The site on this bacterial acetyltransferase posed a problem of mixed chemistry. It was built largely from loops and strands, with isoleucine and proline side chains lying among charged groups and exposed backbone. A helical binder had to cover the nonpolar patches without stranding their polar neighbours.

Target sequence: MIHKFNDITPEISEDVFLAPDCQIIGNVKIGKGSSIWFNTTLRGDIGPINIGEYTNIQDNSVVHIDSNFPVIIGNRVTVGHNAIIHGCEIADNCLIGMGAIILNGAKIGESCLIGAGTLITENKIIPPYSLVIGVPGRIVRNLTEEEIEKLKNSAKEYYNLSKKYLLK

Starting 68-residue minibinder: GRTLGSLSAAEKRRLFRSARAYARVYEPGISEDELAPILAAIVLRGLGDMQEVVDFIDRKIEEIRARR

The two are predicted to dock like this:
Amino acid sequence: MIHKFNDITPEISEDVFLAPDCQIIGNVKIGKGSSIWFNTTLRGDIGPINIGEYTNIQDNSVVHIDSNFPVIIGNRVTVGHNAIIHGCEIADNCLIGMGAIILNGAKIGESCLIGAGTLITENKIIPPYSLVIGVPGRIVRNLTEEEIEKLKNSAKEYYNLSKKYLLK
Amino acid sequence: GRTLGSLSAAEKRRLFRSARAYARVYEPGISEDELAPILAAIVLRGLGDMQEVVDFIDRKIEEIRARR
């Protein structure tokens, strides 16, 4: 469901799948070809949430901001099930593993793989092409070219799946 | 931590590309005169573990900030 807040209505681009039970509140922008899955909340009440193109936010996830900590999620990003994305920036082509938690002021560089259940603490900067695992998250190594390609394929697969839901 | 000497050529290129990108996000105004010595020191110390590289860059940038 889409909710107006403080006279701001979410701006949803074309070709976007919104699951019927997702909640999208206030200052939220969603780019072309993106998808928001079941039981997911995007709450842009005290600041903005900007989601790029061909990005998927999977089931049971929470995206919320804080004062002076907007959420910016780039293009072709996969956010796995049950993730918490709070006041942070995620560059293009990342995969955020299911159950990961990313806190205020964190900045995730392009083409990163954040492992399932990983905690990215406040104001942490992750260089591009990083594999990050743990609580708290640590950079294990750079991704290989093959792994970077798999991240791109993940976003494409979810876009194609979302198209099937739009045709229903 | 892995040493720089244990990395393939492709791994080294990715490491330094990531190191440069990290430094510019951490300190957007960093000049090449400030960045190049940091990268050279990574080579001289043989750092091949990206977390150690990040920690090293953090320390060097904080030194730069303290001089401003």
């Amino acid at each position: 469901m889409i909710h107006k807040f403080n006279d701001i209505t979410p701006e949803i681009s074309e070709d976007v799948f919104l699951a019927p039970d997702c909640q999208i509140i206030g200052n939220v922008k969603i780019g072309k070809g993106s998808s928001i899955w079941f039981n997911t909340t995007l709450r842009g009440d005290i600041g903005p949430i900007n989601i790029g193109e061909y990005t998927n936010i999977q089931d049971n996830s929470v995206v919320h901001i804080d004062s002076n900590f907007p959420v910016i999620i780039g293009n072709r990003v996969t956010v796995g099930h049950n993730a918490i994305i709070h006041g942070c920036e995620i560059a293009d082509n990342c995969l955020i593993g299911m159950g990961a938690i990313i806190l205020n002021g964190a900045k995730i560089g392009e083409s990163c793989l954040i492992g399932a259940g990983t905690l990215i603490t406040e104001n942490k900067i992750i260089p591009p092409y990083s594999l990050v695992i743990g609580v708290p998250g640590r950079i294990v190594r750079n991704l290989t070219e093959e792994e970077i390609e798999k991240l791109k394929n993940s976003a494409k697969e979810y876009y194609n799946l979302s198209k099937k839901y739009l045709l229903k | 931590g892995r040493t720089l000497g244990s990395l393939s050529a492709a791994e080294k290129r990715r490491l330094f590309r990531s190191a440069r990108a990290y430094a510019r996000v951490y300190e957007p105004g960093i000049s090449e005169d400030e960045l190049a010595p940091i990268l050279a020191a990574i080579v001289l110390r043989g750092l091949g573990d990206m977390q150690e590289v990040v920690d090293f860059i953090d320390r060097k940038i904080e030194e730069i900030r303290a001089r401003r």

All structures and binding effects described here were predicted by computation, and none was measured. At each step a script edited the binder, and the variant was compared with the incumbent, the best design up to that point.

## Step 1

S18E + A21M sent computed binding sharply down, leaving no reliable pose. In the binder's first helix, S18 had hydrogen-bonded to target N142 and the P128 backbone, while A21 rested against P128. Larger side chains may have crowded this close approach.

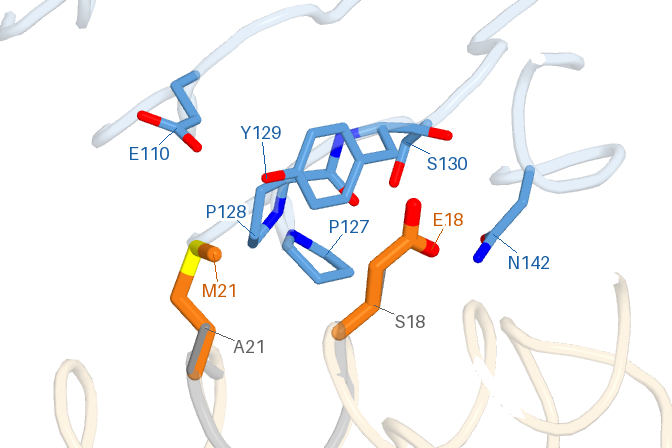
S18E + A21M overlaid on the earlier pose near target P128 and N142, with old side chains gray, new ones orange and target residues blue. Here and below, any dashes link polar atoms that lie close in one sampled model; the text counts only contacts that most of the models share.

## Step 2

R17M + V43D gave a better predicted binder, which became the incumbent. M17 gave up the arginine's packing on target Y129, and loop position 43 made no steady contact before or after. Binder R14 also lost a hydrogen bond to the target L143 backbone. These contacts did not explain the gain.

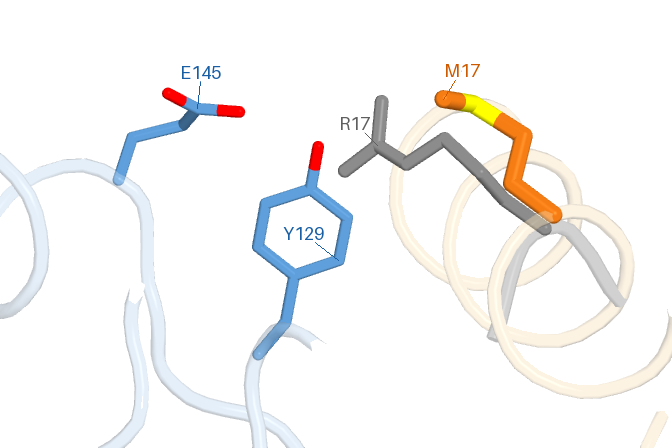
R17M with target Y129 and E145.

## Step 3

With S18L + Y22V, the modelled interaction became much weaker and the binder could not be placed confidently. Leucine lacked the hydroxyl that S18 had offered the target P128 backbone, and valine was probably too short to replace Y22 across target I125 and P127.

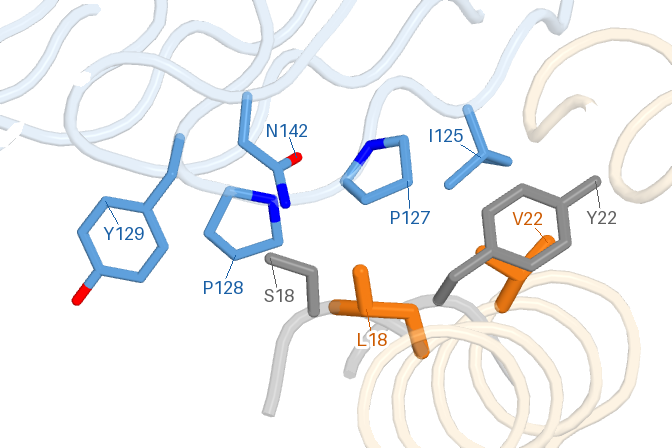
S18L + Y22V near target I125, P127 and P128.

## Step 4

Y26L + M50T was far inferior by the score and yielded no dependable pose. Y26 had covered target I125, while M50, in the third helix, lay against target P127 and I139. Both replacements were smaller, so either could have left nonpolar surface uncovered.

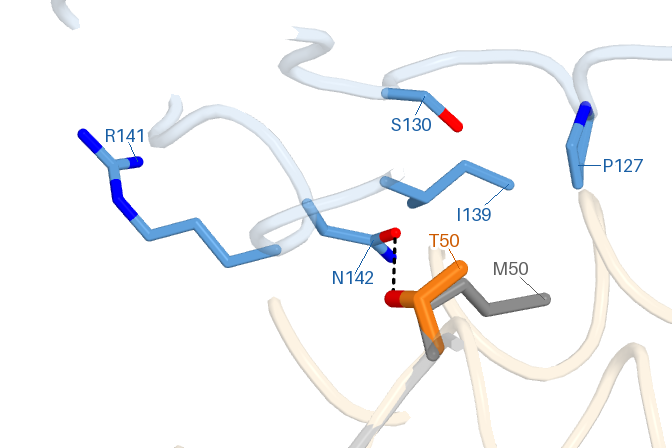
M50T with target P127 and I139.

## Step 5

S18G + Q51E was expected to be a much weaker binder, and its placement was uncertain. Glycine removed the serine hydroxyl and tends to destabilize helices. Q51 had packed on target R138 and I139 and hydrogen-bonded to the I139 backbone, using an amide whose donor group glutamate lacks.

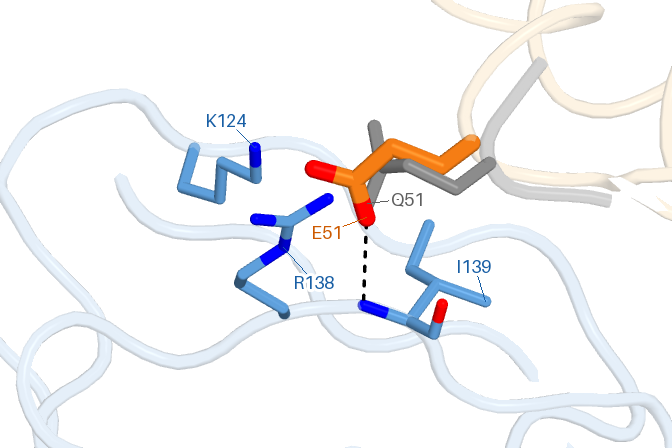
Q51E near target K124, R138 and I139.

## Step 6

A21P alone produced a far poorer predicted binder with no credible pose. Proline has no backbone NH and probably distorted the helix where alanine had met target P128. Together with step 1, this suggested a need for a small, helix-compatible residue.

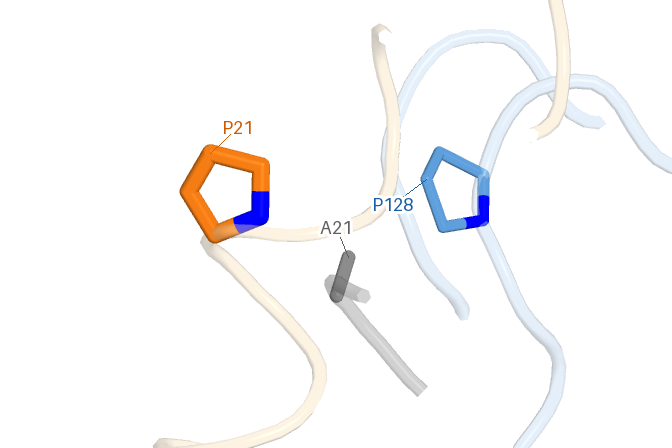
A21P laid onto the earlier pose beside target P128.

## Step 7

After Y22L + Y26A, computed binding fell steeply and no pose was well supported. Both tyrosines had contacted target I125, with Y22 also reaching P127. The replacements were nonpolar too, suggesting that the breadth of one or both rings mattered.

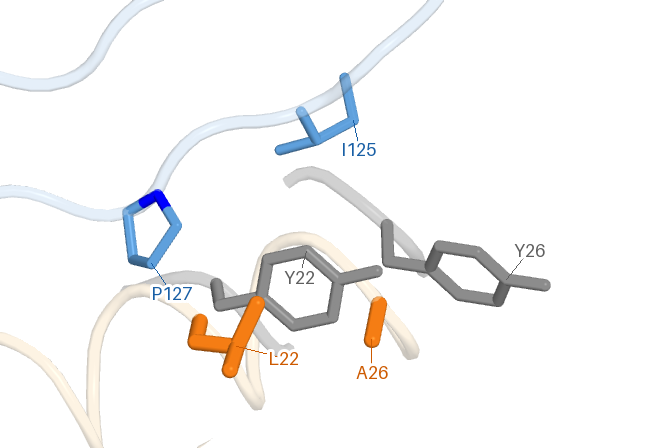
Y22L + Y26A with target I125 and P127.

## Step 8

L15Y made the modelled interaction much stronger and was carried forward. Leucine had only grazed target N142, whereas Y15 packed against it and hydrogen-bonded to it through the binder backbone. Elsewhere, binder D49 gained packing on target V140, M50 formed a backbone-to-backbone hydrogen bond with V140, and Q51 bonded to target K124. The larger ring in the first helix may have settled the whole interface.

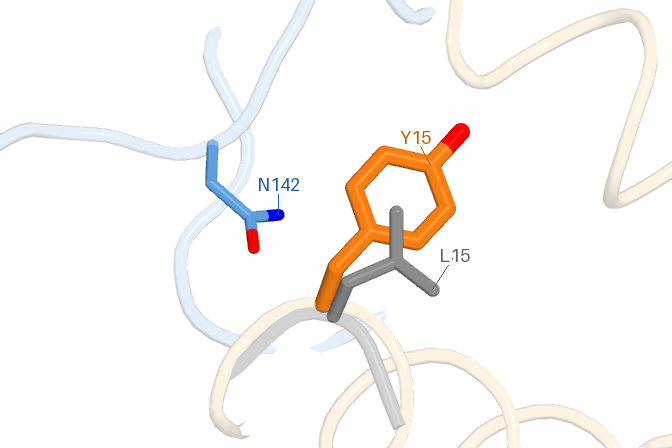
L15Y beside target N142.

## Step 9

E52Q + V54N drove computed binding far down, with no trustworthy pose. In the third helix, E52 had only brushed target R138, while V54 packed on target P127 and I139. A polar amide likely suited that nonpolar patch badly, although the lost charge at 52 could also have contributed.

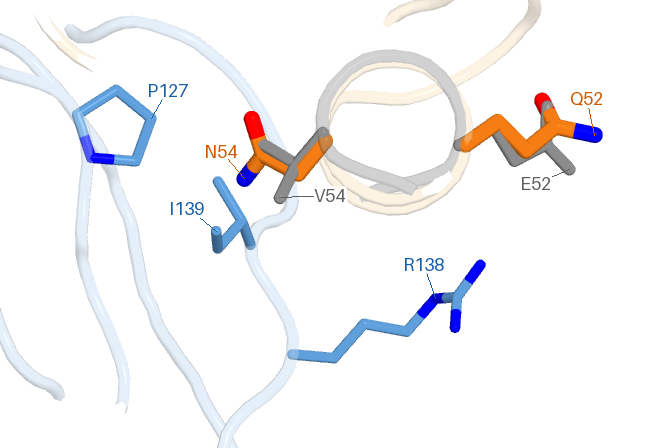
E52Q + V54N laid onto the earlier pose near target P127, R138 and I139.

## Step 10

R14Q + Q51N proved far inferior by the score. Q14 still packed on target Y129 and hydrogen-bonded to N142, but lacked the salt bridge to E145. The shorter N51 kept its packing but lost the bond to target K124 and the backbone pairing with I139. Binder D49 lost its salt bridge to target R138, and both D49 and M50 let go of V140.

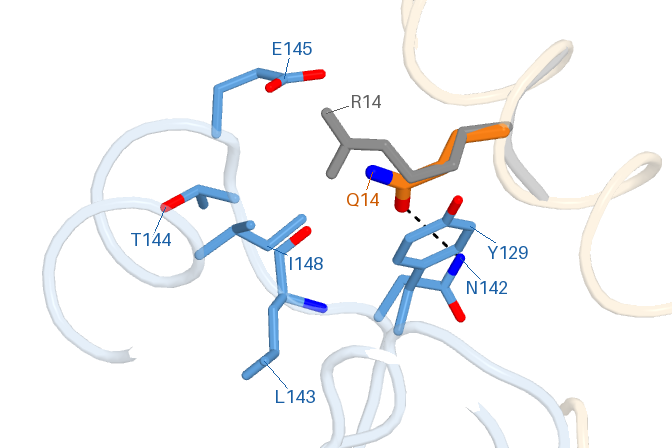
R14Q near target Y129, N142 and E145.

## Step 11

The E52L variant was a poorer predicted binder. The faint contact with target R138 vanished, as did the hold of binder D49 and M50 on R138 and V140, although R14 gained packing on target I148. Glutamate may have helped indirectly, by keeping negative charge near R138.

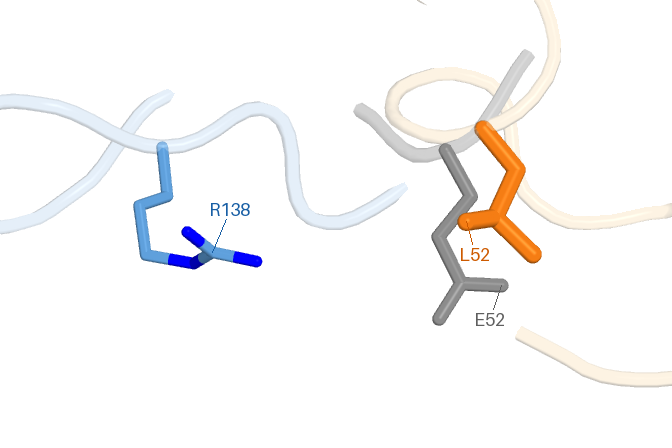
E52L beside target R138.

## Step 12

Y15L + Y26K weakened the modelled interaction greatly. K26 still packed on target I125 and M17 picked up Y129, but L15 again made only glancing contact with N142. The D49 and M50 contacts with target R138 and V140 disappeared. This largely mirrored step 8, pointing to the loss of Y15 without excluding a cost from K26.

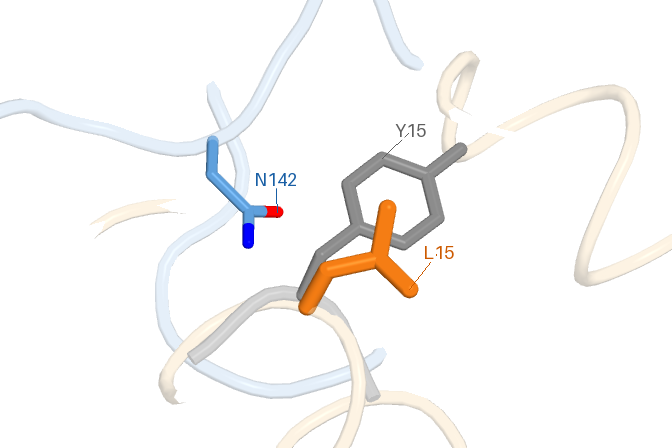
Y15L beside target N142.

## Step 13

With R14T alone, computed binding dropped heavily. Threonine stayed against target N142 but lost both the packing on Y129 and the salt bridge to E145. As glutamine had also lost that bridge, a long, positively charged side chain appeared to suit this position.

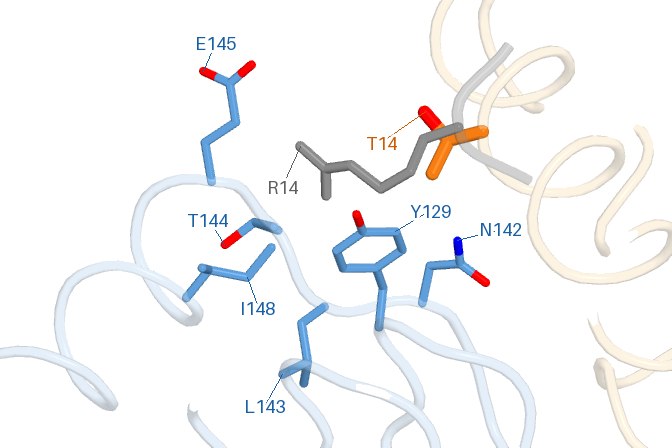
R14T near target Y129, N142 and E145.

## Step 14

V25R + Q51E was expected to bind much more weakly. R25 kept valine's contact with target I125 and formed a salt bridge to E89, but pressed against the like-charged K107. E51 formed a salt bridge to target K124 yet lost the backbone pairing with I139, and the D49 and M50 contacts with R138 and V140 were lost again. The new ion pairs apparently did not compensate.

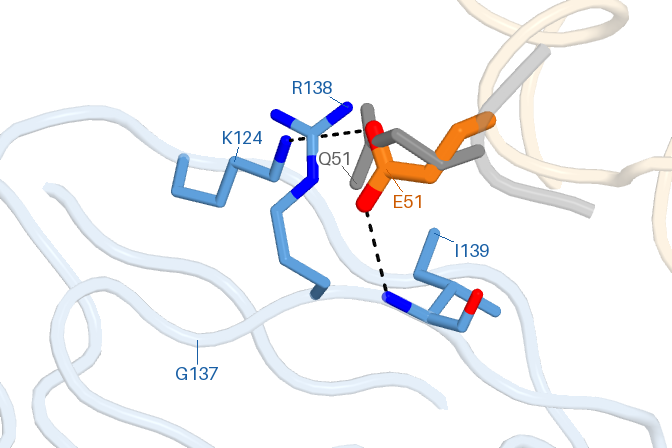
Q51E with target K124, R138 and I139.

## Step 15

M17E + G46K raised computed binding, and this variant became the incumbent. Where methionine had no steady contact, E17 packed on and hydrogen-bonded to target Y129, and binder R14 gained a backbone hydrogen bond to N142. Loop position 46 had no lasting target contact as either residue. The step could not separate the two edits.

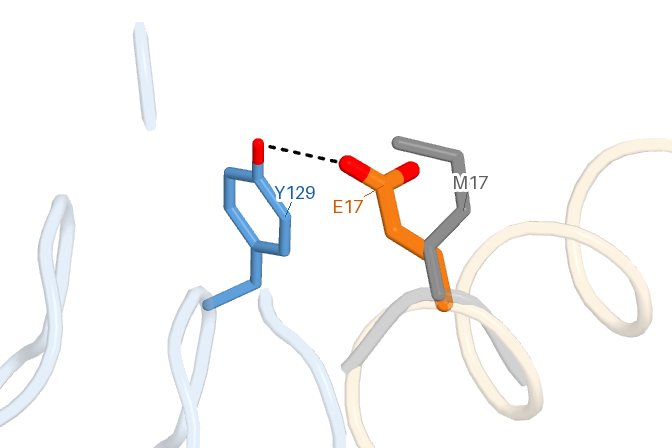
M17E beside target Y129.

## Step 16

E17L left computed binding essentially unchanged, so the incumbent was retained. Leucine lost both contacts with target Y129, which implied that they contributed little. The previous gain may therefore have owed something to K46, though that edit was never tested alone.

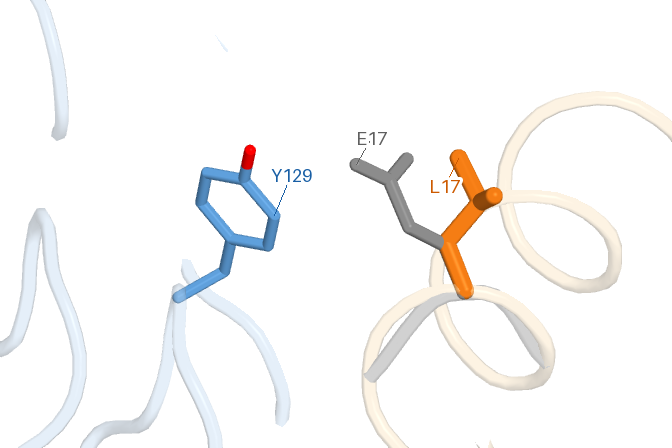
E17L beside target Y129.

## Step 17

D49L + E52W gave a much poorer predicted binder that lacked a convincing pose. Loop residue D49 had formed a salt bridge to target R138 and packed on V140, with E52 lying near R138. Replacing both acids with hydrophobic residues probably deprived that arginine of favorable partners.

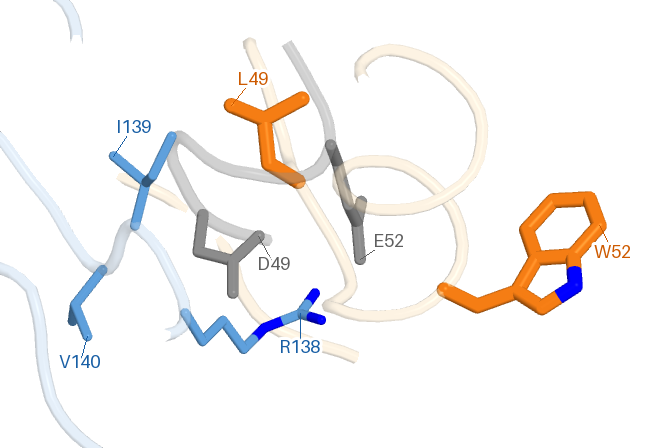
D49L + E52W laid onto the earlier pose near target R138, I139 and V140.

## The resulting design

The best design came from step 15 and differed from the start by L15Y + R17E + V43D + G46K. It was expected to be a much stronger binder than the starting sequence, and its interface was predicted with confidence.

Final sequence: GRTLGSLSAAEKRRYFESARAYARVYEPGISEDELAPILAAIDLRKLGDMQEVVDFIDRKIEEIRARR

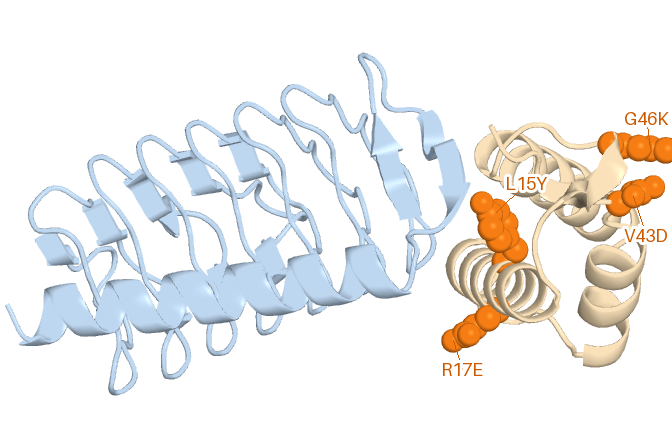
The whole final complex, with the target pale blue, the binder pale orange and side chains that differ from the start as orange spheres.

## What the target favored

The predictions favored a nonpolar core, with binder A21, Y22, V25, Y26, M50 and V54 covering target I125, P127, P128 and I139. Small residues suited positions 18 and 21, with serine at 18 supplying hydrogen bonds, while tyrosines suited 22 and 26. Most of these positions were edited only in pairs, so their individual weights remained uncertain.

Around that core, the clearest single-edit evidence supported tyrosine at 15 against target N142 and arginine at 14 opposite target E145. Along the target strand from R138 to V140, the models favored acidic D49 and E52, backbone pairing by M50 and Q51, and glutamine's long, neutral amide at 51. Position 17 accepted glutamate or leucine about equally.

The predictions argued against proline in the first helix, smaller or more polar residues in the core, hydrophobic replacements for the acids near target R138, and possibly positive charge beside target K107.